Designing a minibinder against a Corynebacterium Knr4/Smi1-like protein

A tyrosine on a loop, followed by two glycines, is the landmark of this site on the Knr4/Smi1-like domain-containing protein from Corynebacterium. The site also offers a helix bearing methionine and tryptophan, and loops carrying aromatic and acidic residues. Every structure and binding effect here is computed, not measured.

Target sequence: MSELSREIPNAIDRVNAAWDRIEAMLPAEALGDPATEAELNQLEQDLGLALPDYVRASWLRHASTDGDSWDGGWIASPAQISNDYRMWTETEANGGFEDFLEEADDNADSDGKWYHEAWIPLTHDYGGNHICLDTRSGRLVDMDHESGSSFLDTSDWVAYLENTVHLLETKGRPSTY

Starting binder, 63 residues: SEEERRALEEFREFLDRLVEKGVIDEDEAEYLYRQAAQAIEKAGLESARRFIRLQARRFRKFL

Here is the predicted structure of the unmutated complex.
């Protein structure tokens, strides 16, 4: 059992409740199919990282979004996450961000890296930016590959979904913009 | 638009050079091309250009 699941009370129930509300407020075509357990198991193997139970629960409800972007873009499918993770970790390992490293001191506790191998890119915006899960802390990272990364004030993925519910209820759209 | 088509054509040429050099295979080139095309459709030309710049940065040591 990961330390993350112990720090978020009722996480799986809250994920499911948030998705129930989101489904009631967005048209079906804005929400993708659930991932299968096999896809999520393959994702963990591809990453060499465990998914927290509540992240797994979330992707078992919907593994992508379409339509209007959410804050951070669109929820990424397991295949998209795997491809993006490989891309980022390979780019970091090959020195593709050497010229940015002086600016990385405050880069979401990245240990001097532009992309940290403990980050799982949960969303994508088609432009190389993500909301990542930092698996070390359970916090969310706003990752921008050209300008750098910072922790979000939103505490975790459960809070992200609950904030999306709030935005839909108050603004009629799944984003702050 | 014409700018969108030109961006994708230039990106295709870039990806073809990577395949010729053995840096990526044709399956990965097709995947990257489709990502840029989806970026145009879903997020617009500027997002696609950021994605294309990322690929140029990612592979610059191999060209």
């Amino acid at each position: 059992m990961s330390e993350l699941s112990r720090e978020i009370p009722n996480a799986i129930d809250r994920v499911n409740a948030a998705w129930d509300r989101i489904e009631a407020m967005l048209p079906a075509e804005a929400l993708g199919d659930p991932a299968t357990e096999a896809e999520l198991n393959q994702l963990e193997q591809d990453l060499g990282l465990a998914l927290p139970d509540y992240v797994r629960a979330s992707w078992l409800r919907h593994a992508s979004t379409d339509g209007d972007s959410w804050d951070g873009g669109w929820i990424a499918s397991p295949a998209q996450i795997s491809n993006d993770y490989r891309m980022w970790t390979e780019t970091e390992a090959n020195g593709g961000f050497e010229d940015f490293l002086e600016e990385a001191d405050d880069n979401a506790d990245s240990d001097g890296k532009w992309y940290h191998e403990a980050w799982i890119p949960l969303t994508h915006d088609y432009g190389g930016n993500h909301i990542c899960l930092d698996t070390r802390s359970g916090r969310l990272v706003d990752m921008d590959h050209e300008s750098g990364s910072s922790f979000l004030d939103t505490s975790d993925w459960v809070a992200y979904l609950e904030n999306t519910v709030h935005l839909l209820e108050t603004k009629g759209r799944p984003s702050t913009y | 638009s014409e700018e969108e088509r030109r961006a994708l054509e230039e990106f295709r040429e870039f990806l073809d050079r990577l395949v010729e050099k053995g840096v990526i295979d044709e399956d990965e080139a097709e995947y990257l091309y489709r990502q840029a095309a989806q970026a145009i459709e879903k997020a617009g030309l500027e997002s696609a250009r950021r994605f294309i710049r990322l690929q140029a940065r990612r592979f610059r040591k191999f060209l």

Initially, the binder's second helix rests against that tyrosine, Y126, while its third helix meets the target's M87, W88, F97 and F100 and several acidic side chains. Each candidate is made from, and compared with, the current lead, which begins as the starting binder. All mutations are in the binder.

1. Suppose someone swaps in R58W. Is that an upgrade for binding? Prediction: No, a large downgrade. On the third helix, R58 lies against the target's M87 and forms a salt bridge with its E90. Tryptophan gives up the charge and adds a rigid ring that may fit poorly. The candidate has no reliable placement on the target.

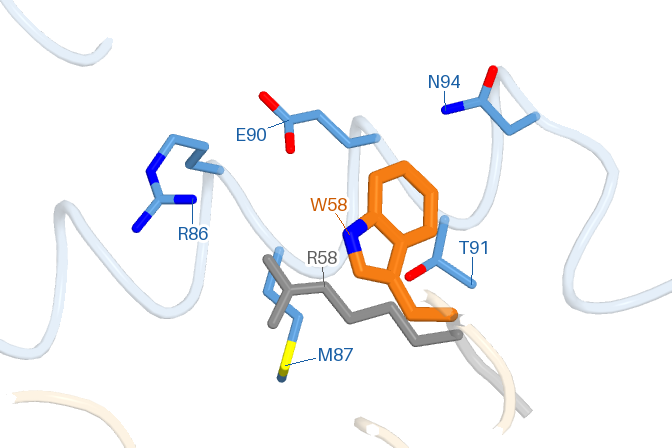
R58W near the target's M87 and E90, with the old side chain gray, the new one orange and target residues blue. Only one of the repeated predictions is pictured each time, with dashes for its possible hydrogen bonds; some don't hold up in repeat predictions, and the text doesn't count them.

2. After L54E+K61R+F62M, does binding go down? Prediction: Yes, sharply, and the complex becomes uncertain. Of these third-helix residues, L54 nestles against the target's M87, W88 and H145, K61 hydrogen-bonds to its N94 backbone, and F62 has no lasting contact. Putting a charge in leucine's hydrophobic surroundings is a plausible cost, though no mutation is tested alone.

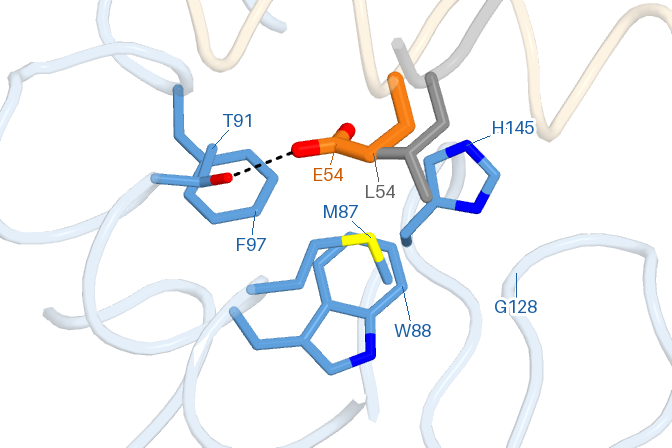
L54E with the target's M87, W88 and H145.

3. Does the A39I variant bind more strongly? Prediction: No, it appears to bind more weakly. A39, on the second helix, sits against the target's Y126. Branched isoleucine may spoil the close approach that a methyl group allows, and no dependable binding position emerges.

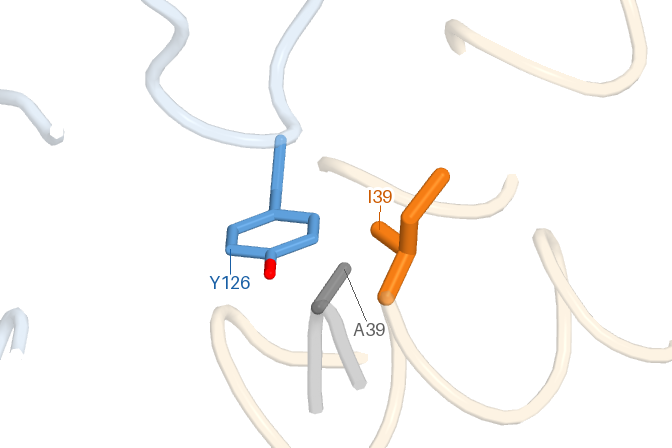
A39I beside the target's Y126.

4. Would A39D be an upgrade? Prediction: No, a major downgrade, with no settled complex. Aspartate replaces the methyl group touching the target's Y126 with a carboxylate, which is probably costly to strip of water against an aromatic ring.

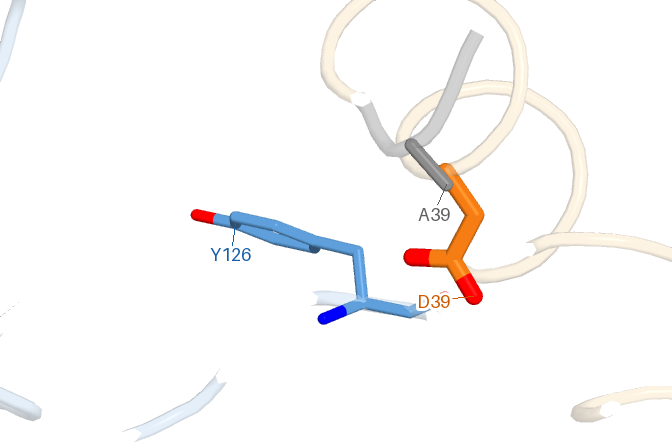
A39D next to the target's Y126.

5. With F51W, does binding fall? Prediction: No, it rises greatly, and this becomes the current lead. On the third helix, F51 only grazes the target's Y126 and G127, whereas W51 lies against M87, G127 and G128. Glycines leave the backbone exposed, so the broader ring probably finds a surface to cover. The gain comes despite the binder's R50 losing its links to the target's N129, D144 and E146.

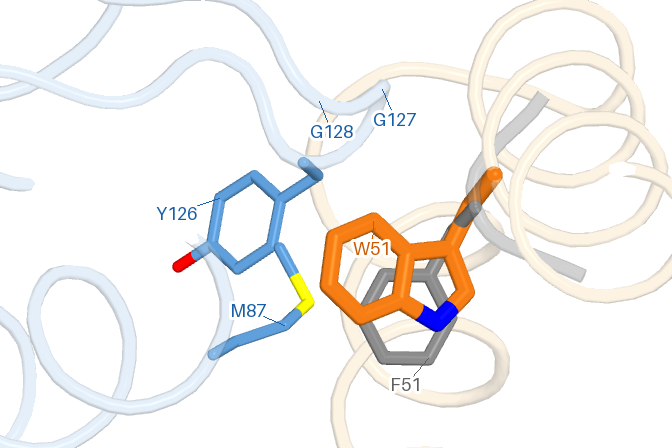
F51W with the target's M87, Y126, G127 and G128.

6. Does L54Y+K61Y bind more tightly? Prediction: No, it appears far weaker and cannot be placed with confidence. In the current lead, L54 fits among the target's W88, F100 and H145, and K61 pairs with its E98. Tyrosine may crowd the first position and cannot keep the salt bridge at the second.

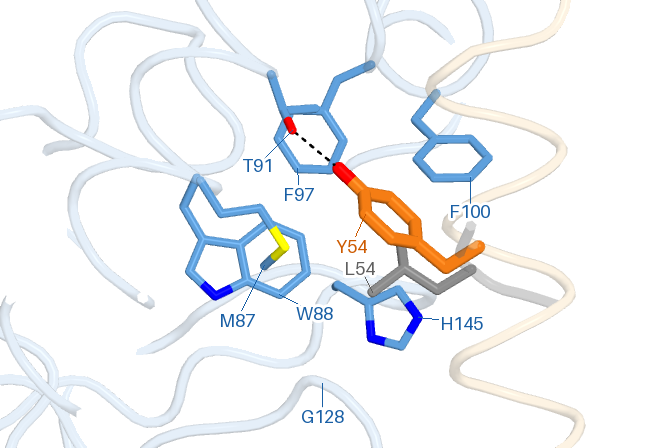
L54Y among the target's W88, F100 and H145.

7. Suppose Y31R+A39V+R53E goes in. Is that a step up? Prediction: No, a big step down, leaving the arrangement in doubt. Y31, on the second helix, touches the target's N83 and M87 and hydrogen-bonds to D84, while A39 meets Y126. On the third helix, R53 pairs with the target's E146, which glutamate would likely repel. Any of these mutations could contribute.

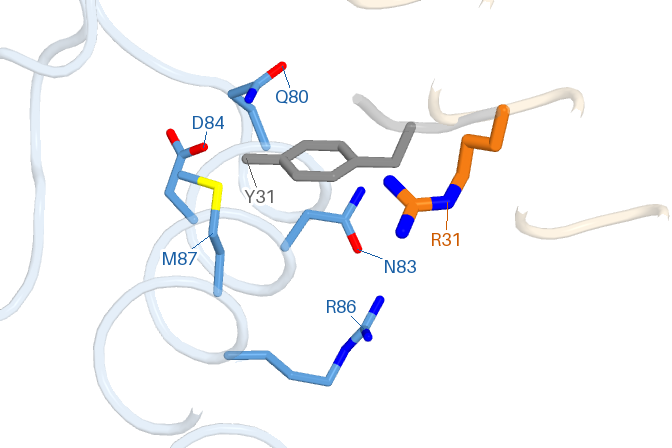
Y31R near the target's N83, D84 and M87.

8. After E9R+R50S, is binding lower? Prediction: No, it is higher, and both mutations carry forward. Position 9, on the first helix, has no steady target contact before or after. On the third helix, R50 only brushes the target's G127 and H145, while S50 hydrogen-bonds to both. A short polar side chain seems to suit this spot, although E9R may also contribute.

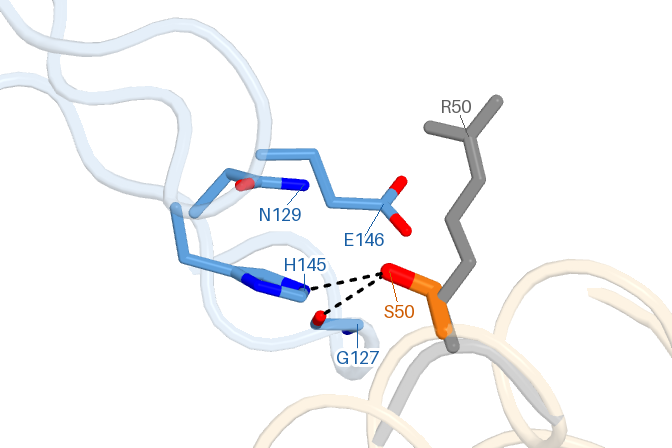
R50S with the target's G127 and H145.

9. Does Y31D+I40V+R58I bind more strongly? Prediction: Yes, it appears stronger and becomes the current lead. R58 was touching the target's M87 and hydrogen-bonding to T91; I58 settles against T91, G96, F97 and F100. D31 gives up tyrosine's contact with the target's N83 and just skims M87, while position 40, on the second helix, stays off the interface. Compact hydrophobic packing at 58, where tryptophan fared badly, is a likely but unisolated explanation.

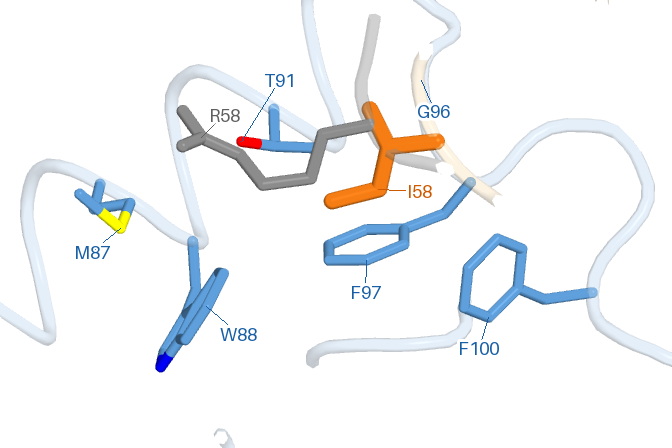
R58I with the target's T91, G96, F97 and F100.

10. Would R53I+L54A+F62I improve binding? Prediction: No, it is a steep downgrade without a trustworthy complex. R53I removes the charge paired with the target's E146, and F62I alters a contact with its G96. Alanine probably leaves a gap where L54 meets the target's W88, F100, G128 and H145.

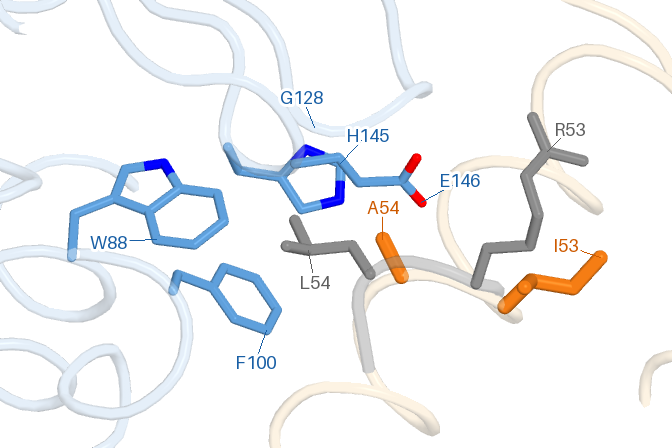
L54A and R53I near the target's W88, F100, H145 and E146.

11. Does binding drop after R53K? Prediction: No, it stays about level, so the current lead keeps R53. Lysine preserves the salt bridge with the target's E146 and also rests against that residue, suggesting that either positive side chain serves.

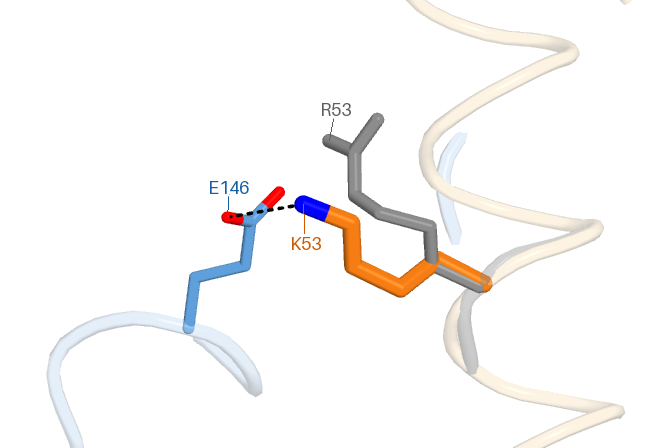
R53K beside the target's E146.

12. Is Q35L+I58T a stronger binder? Prediction: No, it appears much weaker, and its placement is unresolved. Q35, on the second helix, scarcely reaches the target's M87. Threonine is smaller and more polar than I58, so it may cover the target's F97 and F100 poorly, though Q35L cannot be excluded.

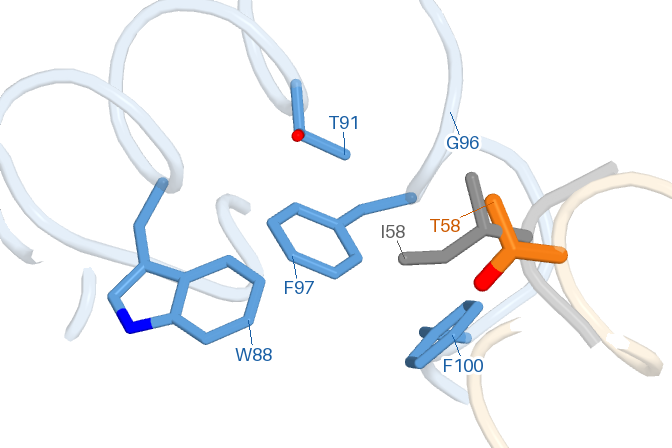
I58T, overlaid on the earlier design's pose, near the target's T91, F97 and F100.

13. Suppose the binder takes K42Y+R57I+I58A. Is that an upgrade? Prediction: No, a severe downgrade, with no convincing fit. K42, on the second helix, leans on the target's Y126. R57, on the third, hydrogen-bonds to the backbone of the target's F100 and H145, which an isoleucine side chain cannot do. Alanine also strips most of the hydrophobic bulk from 58.

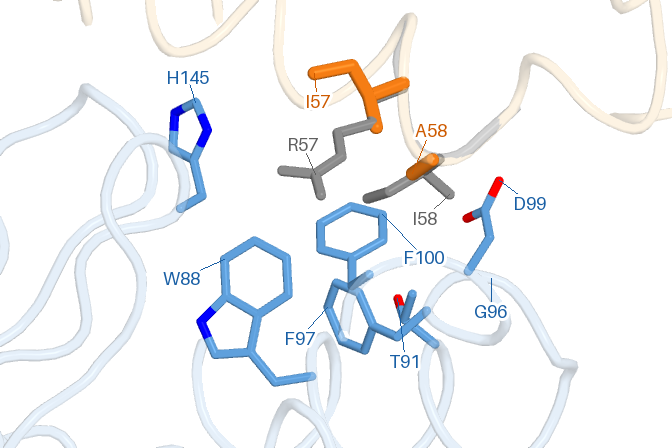
I58A and R57I, overlaid on the earlier design's pose, near the target's F97, F100 and H145.

14. After Q38A+K61P, does binding weaken? Prediction: Yes, considerably. On the second helix, A38 still touches the target's Y126, as glutamine did. P61, however, loses lysine's hydrogen bond to the target's G96 backbone and its salt bridge with D99, and proline may distort the helix. The binder's S50 also lets go of the target's H145.

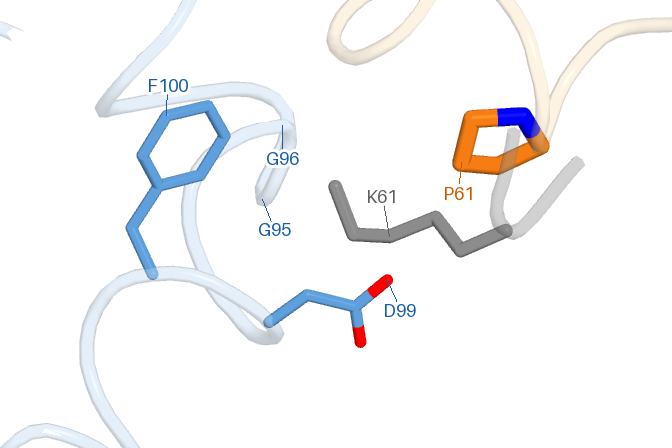
K61P near the target's G96 and D99.

15. Does A43L bind more firmly? Prediction: No, it appears far weaker. A43, on the second helix, touches the target's W74 and Y126, but leucine keeps only W74. The binder's A39 also leaves Y126, and its S50 loses contacts with G127, suggesting that the extra bulk pushes the binder off this loop.

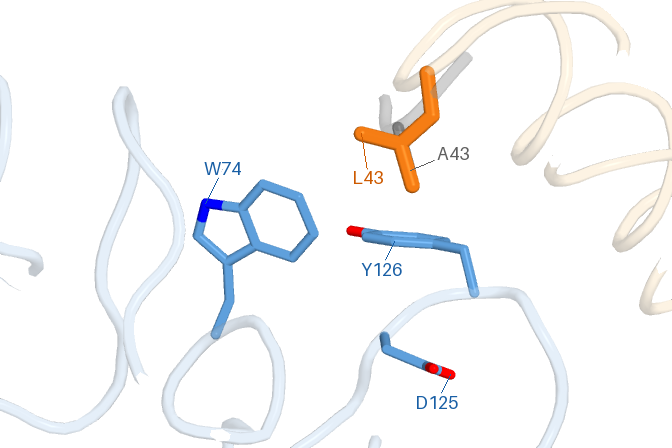
A43L with the target's W74 and Y126.

16. Would D31M+A39L+R57Y be an upgrade? Prediction: No, a heavy downgrade, with no well-defined complex. D31 hardly meets the target's M87, so the other mutations are likelier causes. A39L enlarges the side chain against the target's Y126, and R57Y removes the arginine that bonds to its F100 and H145 backbone.

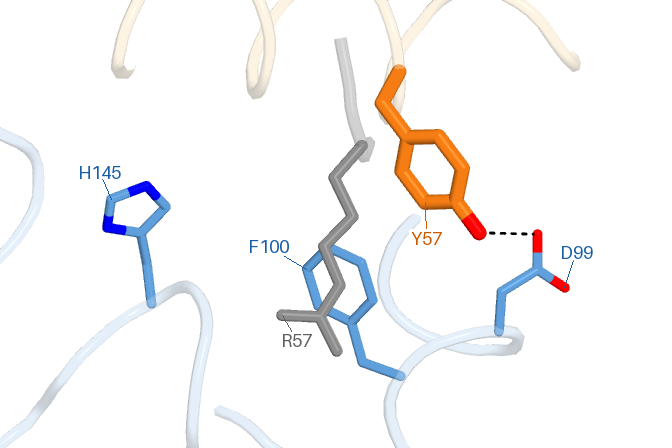
R57Y near the target's D99, F100 and H145.

17. With K42L+A43Q+R57L, does binding decline? Prediction: Yes, steeply, and the binder's position is uncertain. K42 and A43 both rest on the target's Y126, where glutamine at 43 may crowd the loop as leucine seems to. Leucine at 57 cannot replace arginine's hydrogen bonds. The separate costs are unknown.

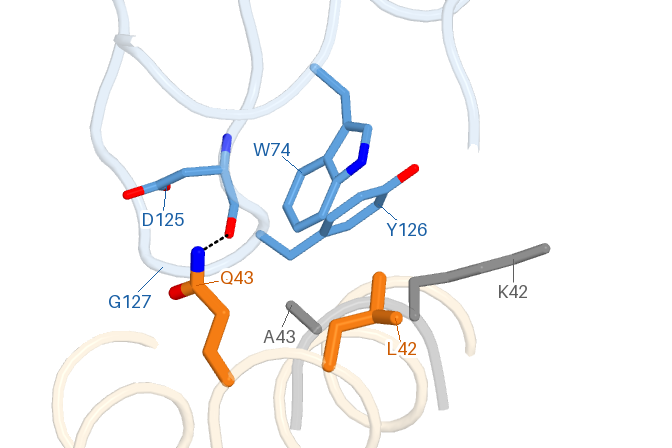
A43Q and K42L near the target's W74 and Y126.

18. Does Q38I+A39Y bind more strongly? Prediction: No, it appears much weaker. I38 loses glutamine's contact with the target's Y126, while Y39 touches both Y126 and H124. Meanwhile, the binder's W51 loses the target's W88 and G128, and its R53 parts from E146. The larger ring may win a local contact by displacing the third helix.

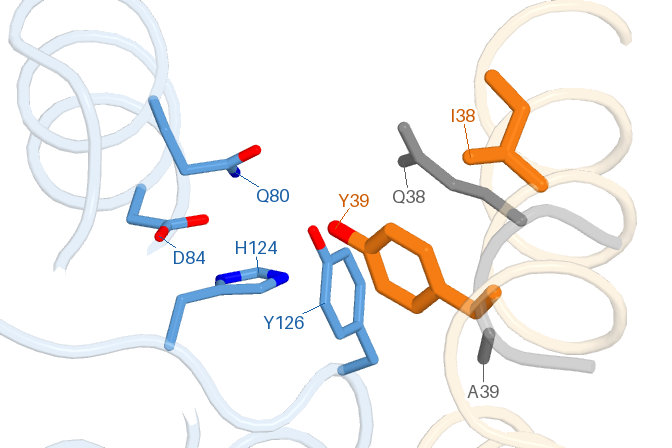
A39Y and Q38I with the target's H124 and Y126.

The best design overall is candidate 9, carrying E9R+Y31D+I40V+R50S+F51W+R58I. It is predicted to bind far better than the starting binder, with a confidently modelled interface.

Final sequence: SEEERRALREFREFLDRLVEKGVIDEDEAEDLYRQAAQAVEKAGLESARSWIRLQARIFRKFL

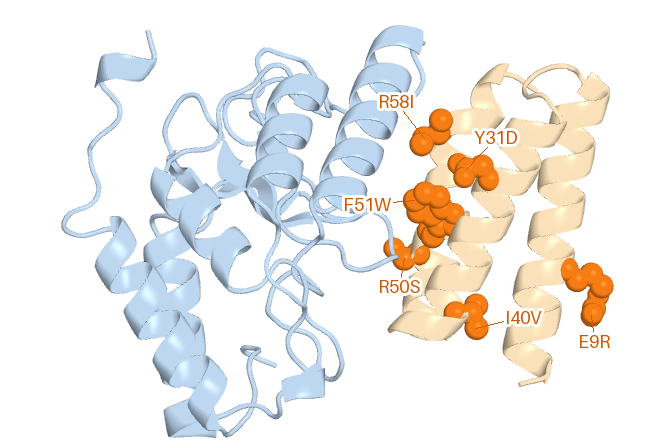
The final complex, with the target pale blue, the binder pale orange and side chains that differ from the start as orange spheres.

What does this target want from a binder? The predictions favor a third helix with well-fitted hydrophobic side chains: tryptophan at 51 over the target's M87, W88, G127 and G128, leucine at 54 against W88, F100 and H145, and isoleucine at 58 against T91, F97 and F100. Around these, they favor serine at 50 for hydrogen bonds to the target's G127 and H145, arginine or lysine at 53 for E146, arginine at 57 for the F100 and H145 backbone, and lysine at 61 for G96 and D99. Apart from 51 and 53, these preferences rest mainly on combined mutations.

On the second helix, the predictions favor alanine at 39 and 43, with Q38 and K42 alongside them on the target's Y126. They argue against added bulk at 39 or 43, a negative charge at 39, 53 or 54, resizing L54, shrinking I58, and proline at 61.